Reshaping a minibinder against an anti-sigma factor antagonist

Our target is an anti-sigma factor antagonist from Bacteroidota: MEFTYKIEEKKDYCVLHFSGNLIEKSQALEMFDRFEELLNKDCKKFVIDMAGFKYMNSTGLNTLITILTKARKSGGEAIIASVPDNIKSLMLITKLNNIFTIAGNESEAEKLFLKEA

Our starting design is a 72-residue minibinder: SKEEEKRRLLREMDELTDQLKRIFDKGFAELKKARSEGDKKKAKEVEEKMKELALPKTKRLKEAFKEKKALQ

Structure prediction before any mutation:
């Protein structure tokens, strides 16, 4: 199963919908180009929606860290939503739960962004 | 100055991120090998080692984010 993504621009944040498997860096290159364009156009709040995501290795985890760091360096934020159970377990093993805000779904992430406003 | 501190924090965030990436690349490769061999004891040791190596870096990265946010 290949990695696919879709970008949805909302009024106050952007959503990155991830689907499939992310196991090679080359799979995410186009997504990163689009992400950088959004950052440059002043979209700084991101929801990473993982509802369609199946599997990732260290490449997938490193992609998530890179998104978070770039968003926060720009003065923004990234929230991970709809995280499958197997990936929640990876977050605990890697201690990434210390740096990510995790929401049950996109609606919950939106509420977190509204509280910060 | 605030600008020098901001640049130092940005460099530190990148460095910590790169260090975490290297920890995970190595740890997941070791996990994959241990699991393919059915070595549950080794797999658990690799997981605990990853936690040990990652913990101080994720904690410092969390604080660096806060410090950067507190600057303009």
């Amino acid at each position: 199963m290949e990695f696919t993504y879709k970008i949805e621009e909302k009024k106050d944040y952007c959503v990155l919908h991830f689907s499939g498997n992310l196991i090679e860096k080359s799979q995410a290159l186009e997504m990163f180009d689009r992400f950088e364009e959004l950052l440059n156009k002043d979209c700084k709040k991101f929801v990473i929606d993982m509802a369609g995501f199946k599997y990732m290795n260290s490449t997938g985890l490193n992609t998530l860290i890179t998104i978070l760091t770039k968003a926060r360096k720009s003065g923004g934020e990234a929230i991970i939503a709809s995280v499958p159970d197997n990936i929640k377990s990876l977050m605990l093993i890697t201690k990434l739960n210390n740096i990510f805000t995790i929401a049950g779904n996109e609606s919950e992430a939106e509420k977190l962004f509204l509280k910060e406003a | 100055s605030k600008e020098e501190e901001k640049r130092r924090l940005l460099r530190e965030m990148d460095e910590l991120t790169d260090q975490l990436k290297r920890i995970f690349d190595k740890g997941f490769a070791e996990l994959k090998k241990a699991r393919s061999e059915g070595d549950k004891k080794k797999a658990k040791e690799v997981e605990e080692k990853m936690k040990e190596l990652a913990l101080p870096k994720t904690k410092r990265l969390k604080e660096a984010f806060k410090e950067k946010k507190a600057l303009q």

The site is mostly helical. Two binder helices lie against a target surface that mixes hydrophobic Leu61, Ile65, Leu68 and Ile99 with polar Ser58, Asn62, Thr66 and Thr69 and basic Arg72, Lys73 and Lys95. Every structure and binding effect here is inferred by computation rather than observed. Each variant is made from the best design so far, the working design, and compared with it. From here on, residues are the binder's unless I call them the target's.

We begin with glutamate in place of Thr17 and histidine in place of Lys68. The threonine touches target Ile65 and Thr69, and the lysine hydrogen-bonds to the backbone of target Lys73. This variant shows a predicted gain in affinity and becomes the working design. Glu17 keeps the threonine's partners and adds a hydrogen bond to target Thr66, while His68 rests against target Lys73. Glutamate's longer reach may help, though either substitution could be responsible.

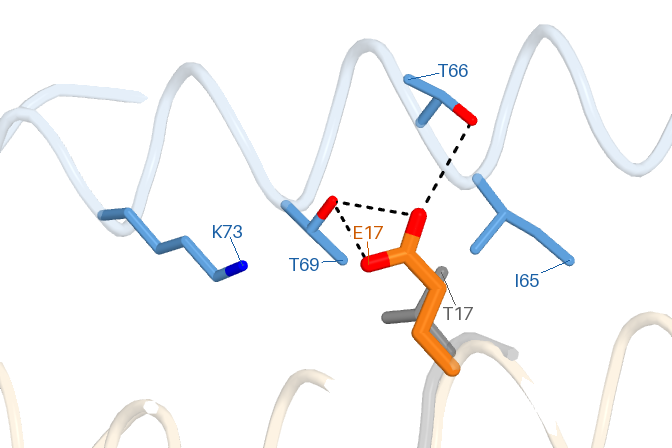
Glutamate (orange) replaces Thr17 (gray) beside target Ile65, Thr66 and Thr69 (blue). Here and below, any dashes link polar atoms that lie close in one sampled model; a bond that most other predictions lack is treated as absent in the text.

Next, histidine replaces Phe24, which lies against target Ile65, Thr94 and Leu96, and isoleucine replaces Lys69, which has no steady partner. Together they loosen predicted binding. His24 hydrogen-bonds to target Asn62 but leaves target Ile65, and Ile69 finds no partner. These contacts alone don't settle the cause.

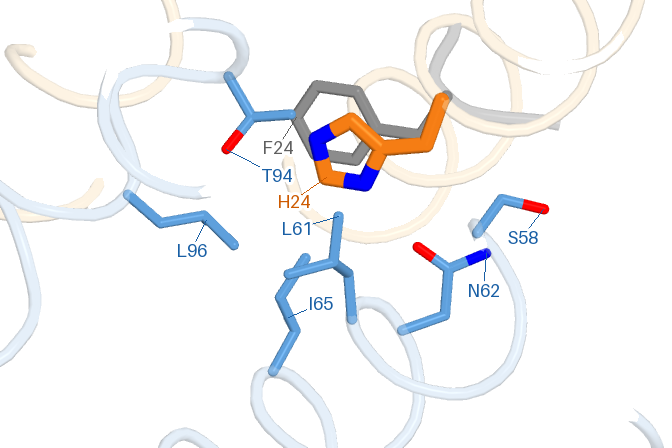
Histidine replaces Phe24 near target Asn62, Ile65 and Thr94.

Now take arginine in place of Asp14, tryptophan in place of Asp25, and leucines in place of Phe65 and the unengaged Lys69. Asp14 pairs with target Lys73, Asp25 hydrogen-bonds to target Ser58 and Asn62, and Phe65 spans target Leu68, Thr69, Arg72 and Ile99. The combination seems to hurt modelled binding badly. The aspartates' bonds vanish, and Leu65 holds only target Arg72, so both polar and packing losses probably contribute.

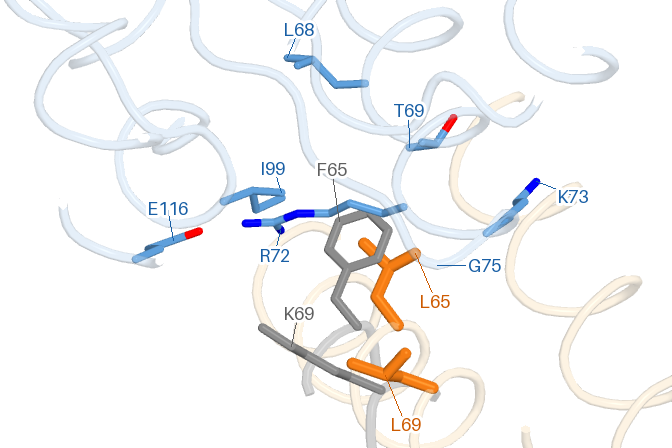
Leucines replace Phe65 and Lys69 near target Leu68, Arg72 and Gly75.

Here alanine replaces Glu17, arginine Lys21, valine Thr58 and tyrosine His68. Glu17 bonds to target Thr66 and Thr69, Lys21 to target Thr66, and Thr58 to target Asn98, while His68 touches target Lys73. The change is predicted to hurt greatly. Arg21 and Tyr68 keep their predecessors' partners, but the alanine and valine side chains cannot hydrogen-bond, which is the likelier cost.

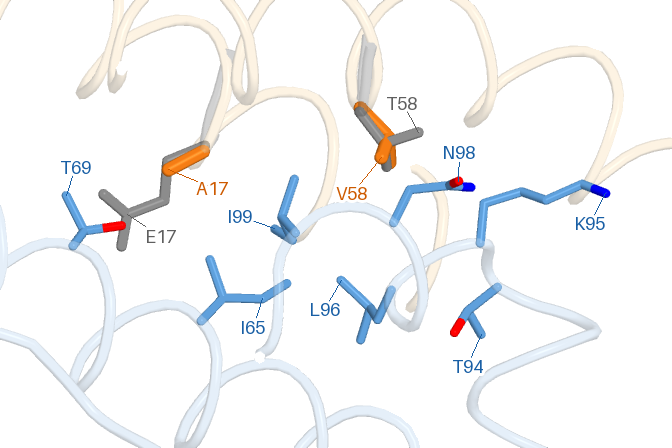
Valine replaces Thr58 and alanine replaces Glu17 near target Asn98 and Thr69.

Consider glutamate in place of Asp25, the partner of target Ser58 and Asn62, with leucine in place of Phe65, which covers the patch around target Leu68. The computed result is a large loss in affinity. Glu25 only grazes those partners, and Leu65 again retains just target Arg72. Both substitutions look conservative, which suggests that exact length or shape matters at one position or both.

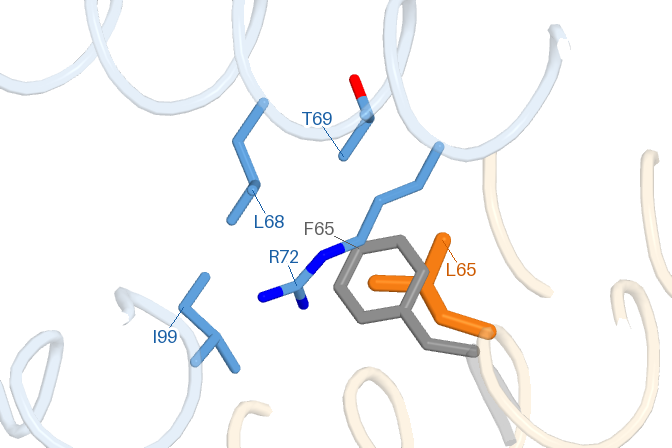
Leucine replaces Phe65 beside target Leu68, Thr69, Arg72 and Ile99.

Then lysine replaces Glu17, bonded to target Thr66 and Thr69, and tyrosine replaces Phe65 on the target's Leu68 patch. In the working design, this pair sharply weakens predicted binding. Lys17 loses the hydrogen bonds, and Tyr65 contacts only target Arg72. A positive charge may be unwelcome near target Lys73, and the added hydroxyl may displace the ring.

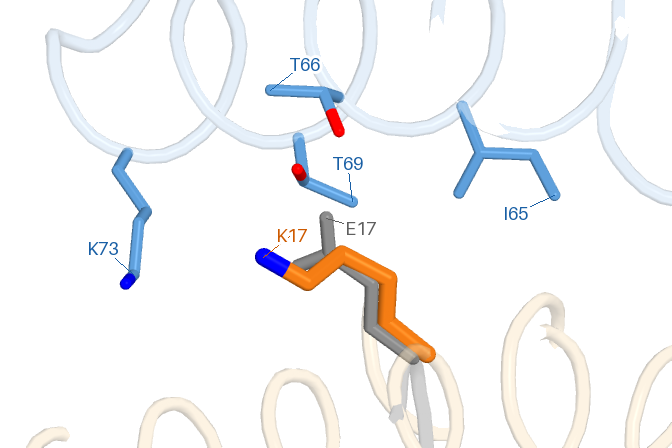
Lysine replaces Glu17 near target Thr66, Thr69 and Lys73.

Another variant has phenylalanine in place of Asp14, paired with target Lys73, and serine in place of Phe24, against target Ile65, Thr94 and Leu96. Modelled binding suffers heavily. The salt bridge disappears, and little Ser24 scarcely reaches the surface. Either loss could account for the result.

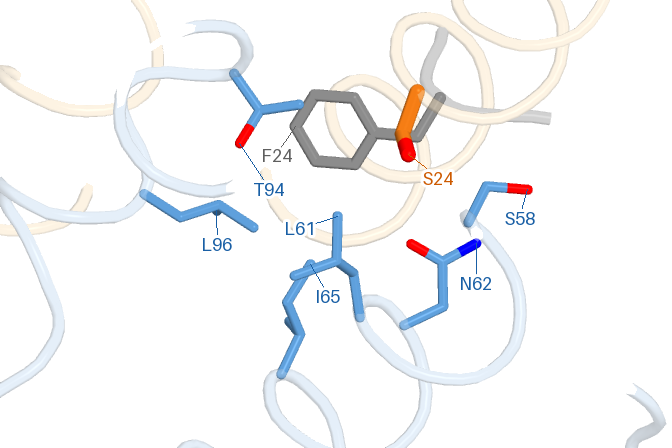
Serine replaces Phe24 near target Leu61, Ile65 and Thr94.

Now phenylalanines replace Leu10 and Asp25, alanine replaces Glu47, and methionine replaces Phe65. Their target partners are, in order, Lys73, Ser58 with Asn62, Ile93, and the Leu68 patch. We get a much poorer prediction. Phe10 and Met65 preserve most of the old packing, but Phe25 cannot make aspartate's hydrogen bonds and Ala47 loses contact, so suspicion falls mainly on those substitutions.

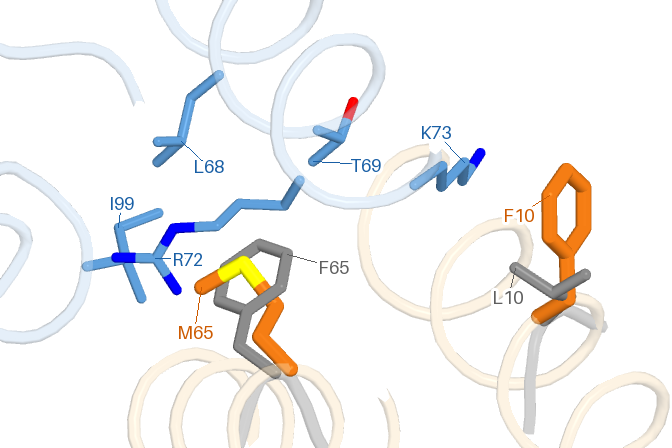
Methionine replaces Phe65 and phenylalanine replaces Leu10 near target Leu68, Arg72 and Lys73.

Suppose asparagine replaces Lys21, tryptophan Lys51, aspartate Thr58 and leucine Lys62. Lys21 meets target Asn62 and Thr66, Lys51 target Ile93 and Lys95, and Thr58 target Lys95 and Asn98, while Lys62 brushes target Asn98 and Ile99. Predicted affinity falls steeply. The binder can no longer be placed reliably, so we have no contacts to explain why.

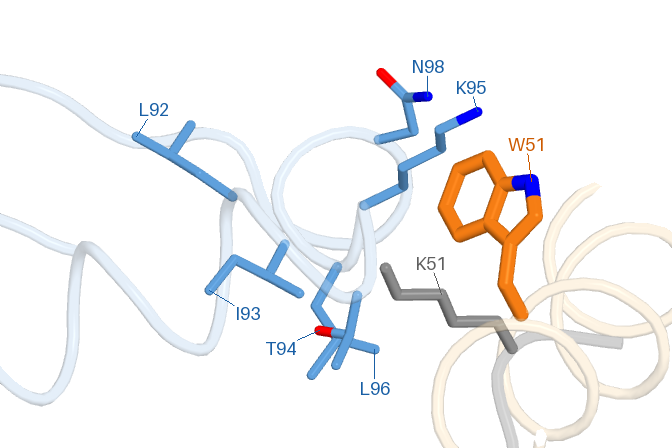
Tryptophan replaces Lys51 near target Ile93 and Lys95.

Next comes arginine in place of Glu17 and glutamate in place of Lys21, reversing the charges of residues that both bond to target Thr66. The swap greatly loosens computed binding. Arg17 bonds to target Asn62 and Thr66, and Glu21 pairs with target Lys25, but position 17 leaves target Thr69 and Asp25 loses its bond to target Asn62. The new network apparently cannot make up for the old one.

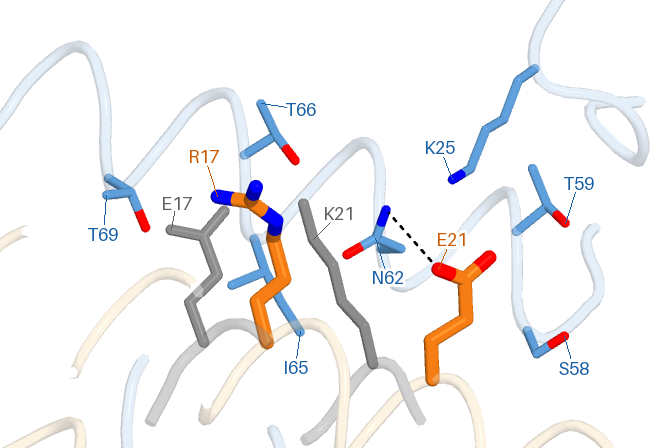
Arginine replaces Glu17 and glutamate replaces Lys21 near target Lys25, Asn62 and Thr66.

What about asparagines in place of both Phe24, against target Ile65, Thr94 and Leu96, and Asp25, bonded to target Ser58 and Asn62? This seems hardly to matter for predicted binding, and the working design stays. Asn25 keeps the hydrogen bonds, while Asn24 touches target Thr94 and bonds to target Asn62. In this pairing, neither the ring nor the charge appears essential.

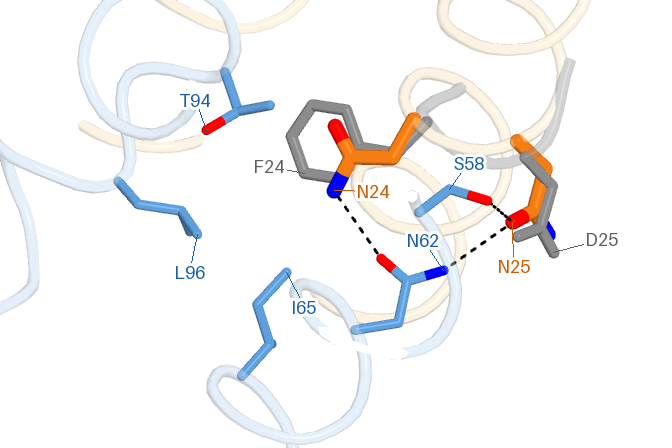
Asparagines replace Phe24 and Asp25 near target Ser58, Asn62 and Thr94.

Here asparagine replaces Lys21, tryptophan Phe28, phenylalanine Lys51 and alanine Thr58. Phe28 nestles among target Asn57, Ser58, Leu61, Leu90 and Thr94, and the others reach target Thr66, Ile93 and Asn98, respectively. The change is expected to do considerable harm. Trp28 keeps only target Asn57 and Ser58, perhaps because it is too bulky, and the other positions lose the partners just named.

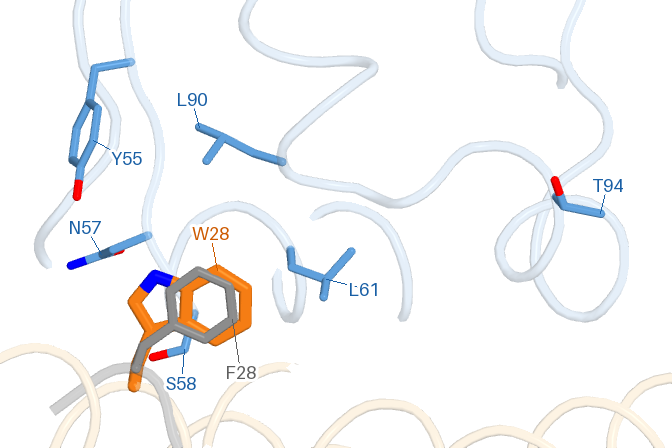
Tryptophan replaces Phe28 near target Asn57, Leu61 and Leu90.

Now glutamate replaces Lys21, bonded to target Thr66, and isoleucine replaces Leu55, against target Lys95. The variant shows a large predicted loss in affinity. Ile55 keeps its partner, whereas Glu21 gives up target Thr66 for a salt bridge with target Lys25, seemingly a poor trade. Phe65 also slips off target Ile99.

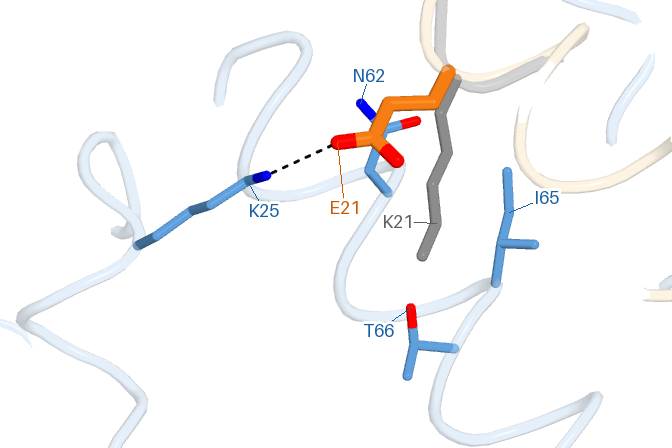
Glutamate replaces Lys21 near target Lys25, Asn62 and Thr66.

Take methionine in place of Lys21, lysine in place of Glu47, aspartate in place of Leu55 and tyrosine in place of His68. The originals contact target Thr66, Ile93, Lys95 and Lys73, respectively. These substitutions weaken modelled binding. Asp55 gains a salt bridge with target Lys95 and a hydrogen bond to target Asn98. But Met21 loses the bond to target Thr66, and Phe65 leaves target Leu68 and Ile99, which may outweigh those gains.

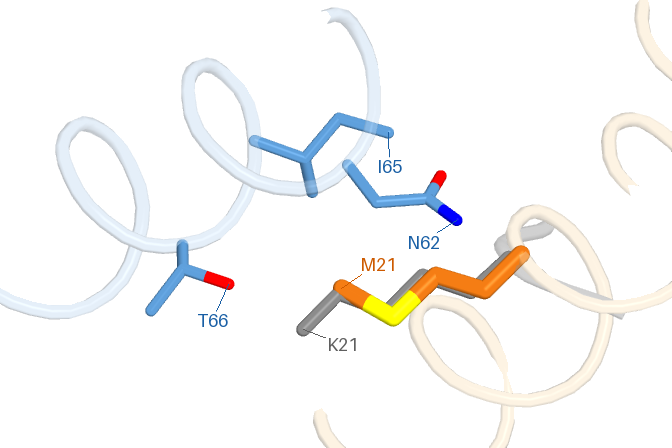
Methionine replaces Lys21 beside target Asn62, Ile65 and Thr66.

Then leucine replaces Phe24, alanine Lys41, serine Lys51 and arginine Lys69. Phe24 covers target Ile65, Thr94 and Leu96, Lys51 touches target Ile93 and Lys95, and the other lysines lack steady partners. This seems to help predicted binding, and all four substitutions enter the working design. Leu24 settles against target Leu61 and Thr94, while Leu20 and Lys21 take up target Ile65. Ser51 hydrogen-bonds to the backbone of target Ile93, Arg69 forms a salt bridge with target Glu77, and Ala41 stays unengaged. Smaller side chains may let the helices seat better, but no single substitution can claim the credit.

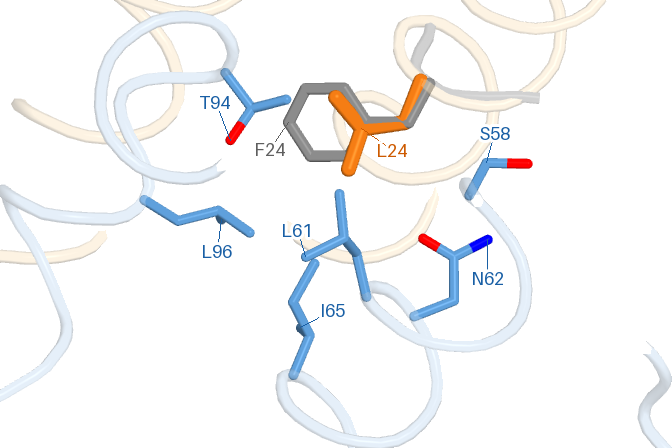
Leucine replaces Phe24 near target Leu61, Ile65 and Thr94.

From there, glutamine replaces Leu20, alanine Leu55, asparagine Leu61 and isoleucine Arg69. Their target partners are, in order, Ile65 with Leu96, Lys95, Ile99 and Glu77. The change is predicted to hurt severely. No dependable arrangement of the complex emerges, so we can only suspect the removal of hydrophobic surface and the salt bridge.

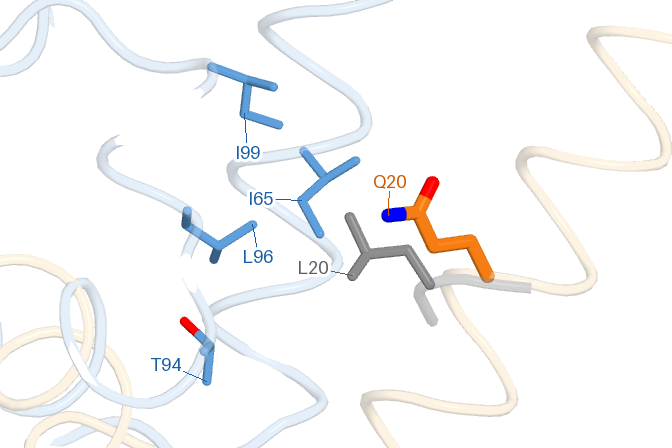
Glutamine replaces Leu20 near target Ile65 and Leu96, with the variant overlaid on the earlier design's pose.

Consider isoleucine in place of Leu20, against target Ile65 and Leu96, and tyrosine in place of Leu24, against target Leu61 and Thr94. Computed affinity drops. Tyr24 packs more widely and bonds to the backbone of target Thr94, yet Ile20 only skims target Ile65, and Phe28, Phe65 and His68 each lose some contact. The larger ring or isoleucine's different branching may disturb the overall fit.

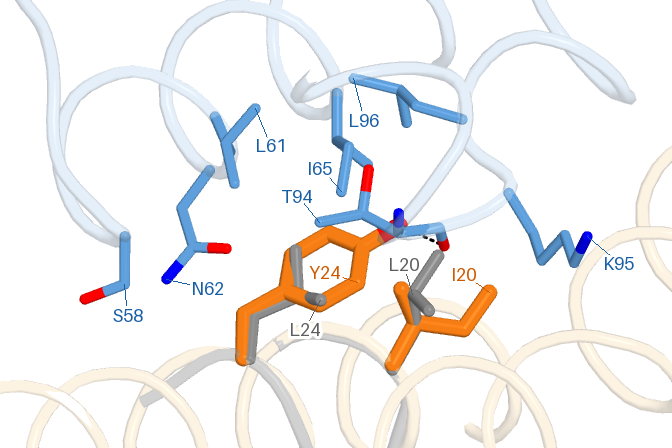
Tyrosine replaces Leu24 and isoleucine replaces Leu20 near target Ile65, Thr94 and Leu96.

The best design overall, by prediction, carries Glu17, Leu24, Ala41, Ser51, His68 and Arg69: SKEEEKRRLLREMDELEDQLKRILDKGFAELKKARSEGDKAKAKEVEEKMSELALPKTKRLKEAFKEHRALQ

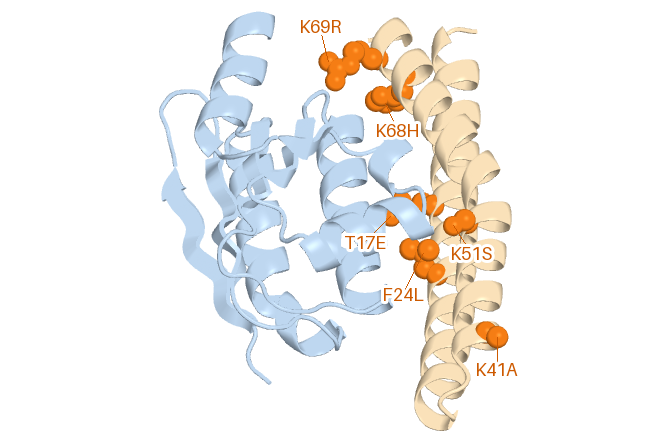
The final complex has the target in pale blue and the binder in pale orange, with side chains changed from the start as orange spheres.

So what does this target want? On the binder's first helix, the predictions favor a row of well-matched polar groups: Asp14 for target Lys73, Glu17 for target Thr69, Lys21 for target Thr66, and a short hydrogen-bonding side chain at 25 for target Ser58 and Asn62. Beside these they favor leucines at 20 and 24 and phenylalanine at 28, over the surface around target Leu61 and Ile65, though position 24 allows some latitude.

On the second helix, they favor Ser51 against the target backbone, Thr58 bonded to target Asn98, leucines at 55 and 61, phenylalanine at 65, and Arg69 reaching target Glu77. They disfavor variants that reverse the charge at 14, 17 or 21, enlarge 25 or 28, or replace Phe65, although each of these lessons comes from substitutions made in combination. Across the series, a new salt bridge or hydrogen bond tends not to improve predicted binding when established contacts are given up for it.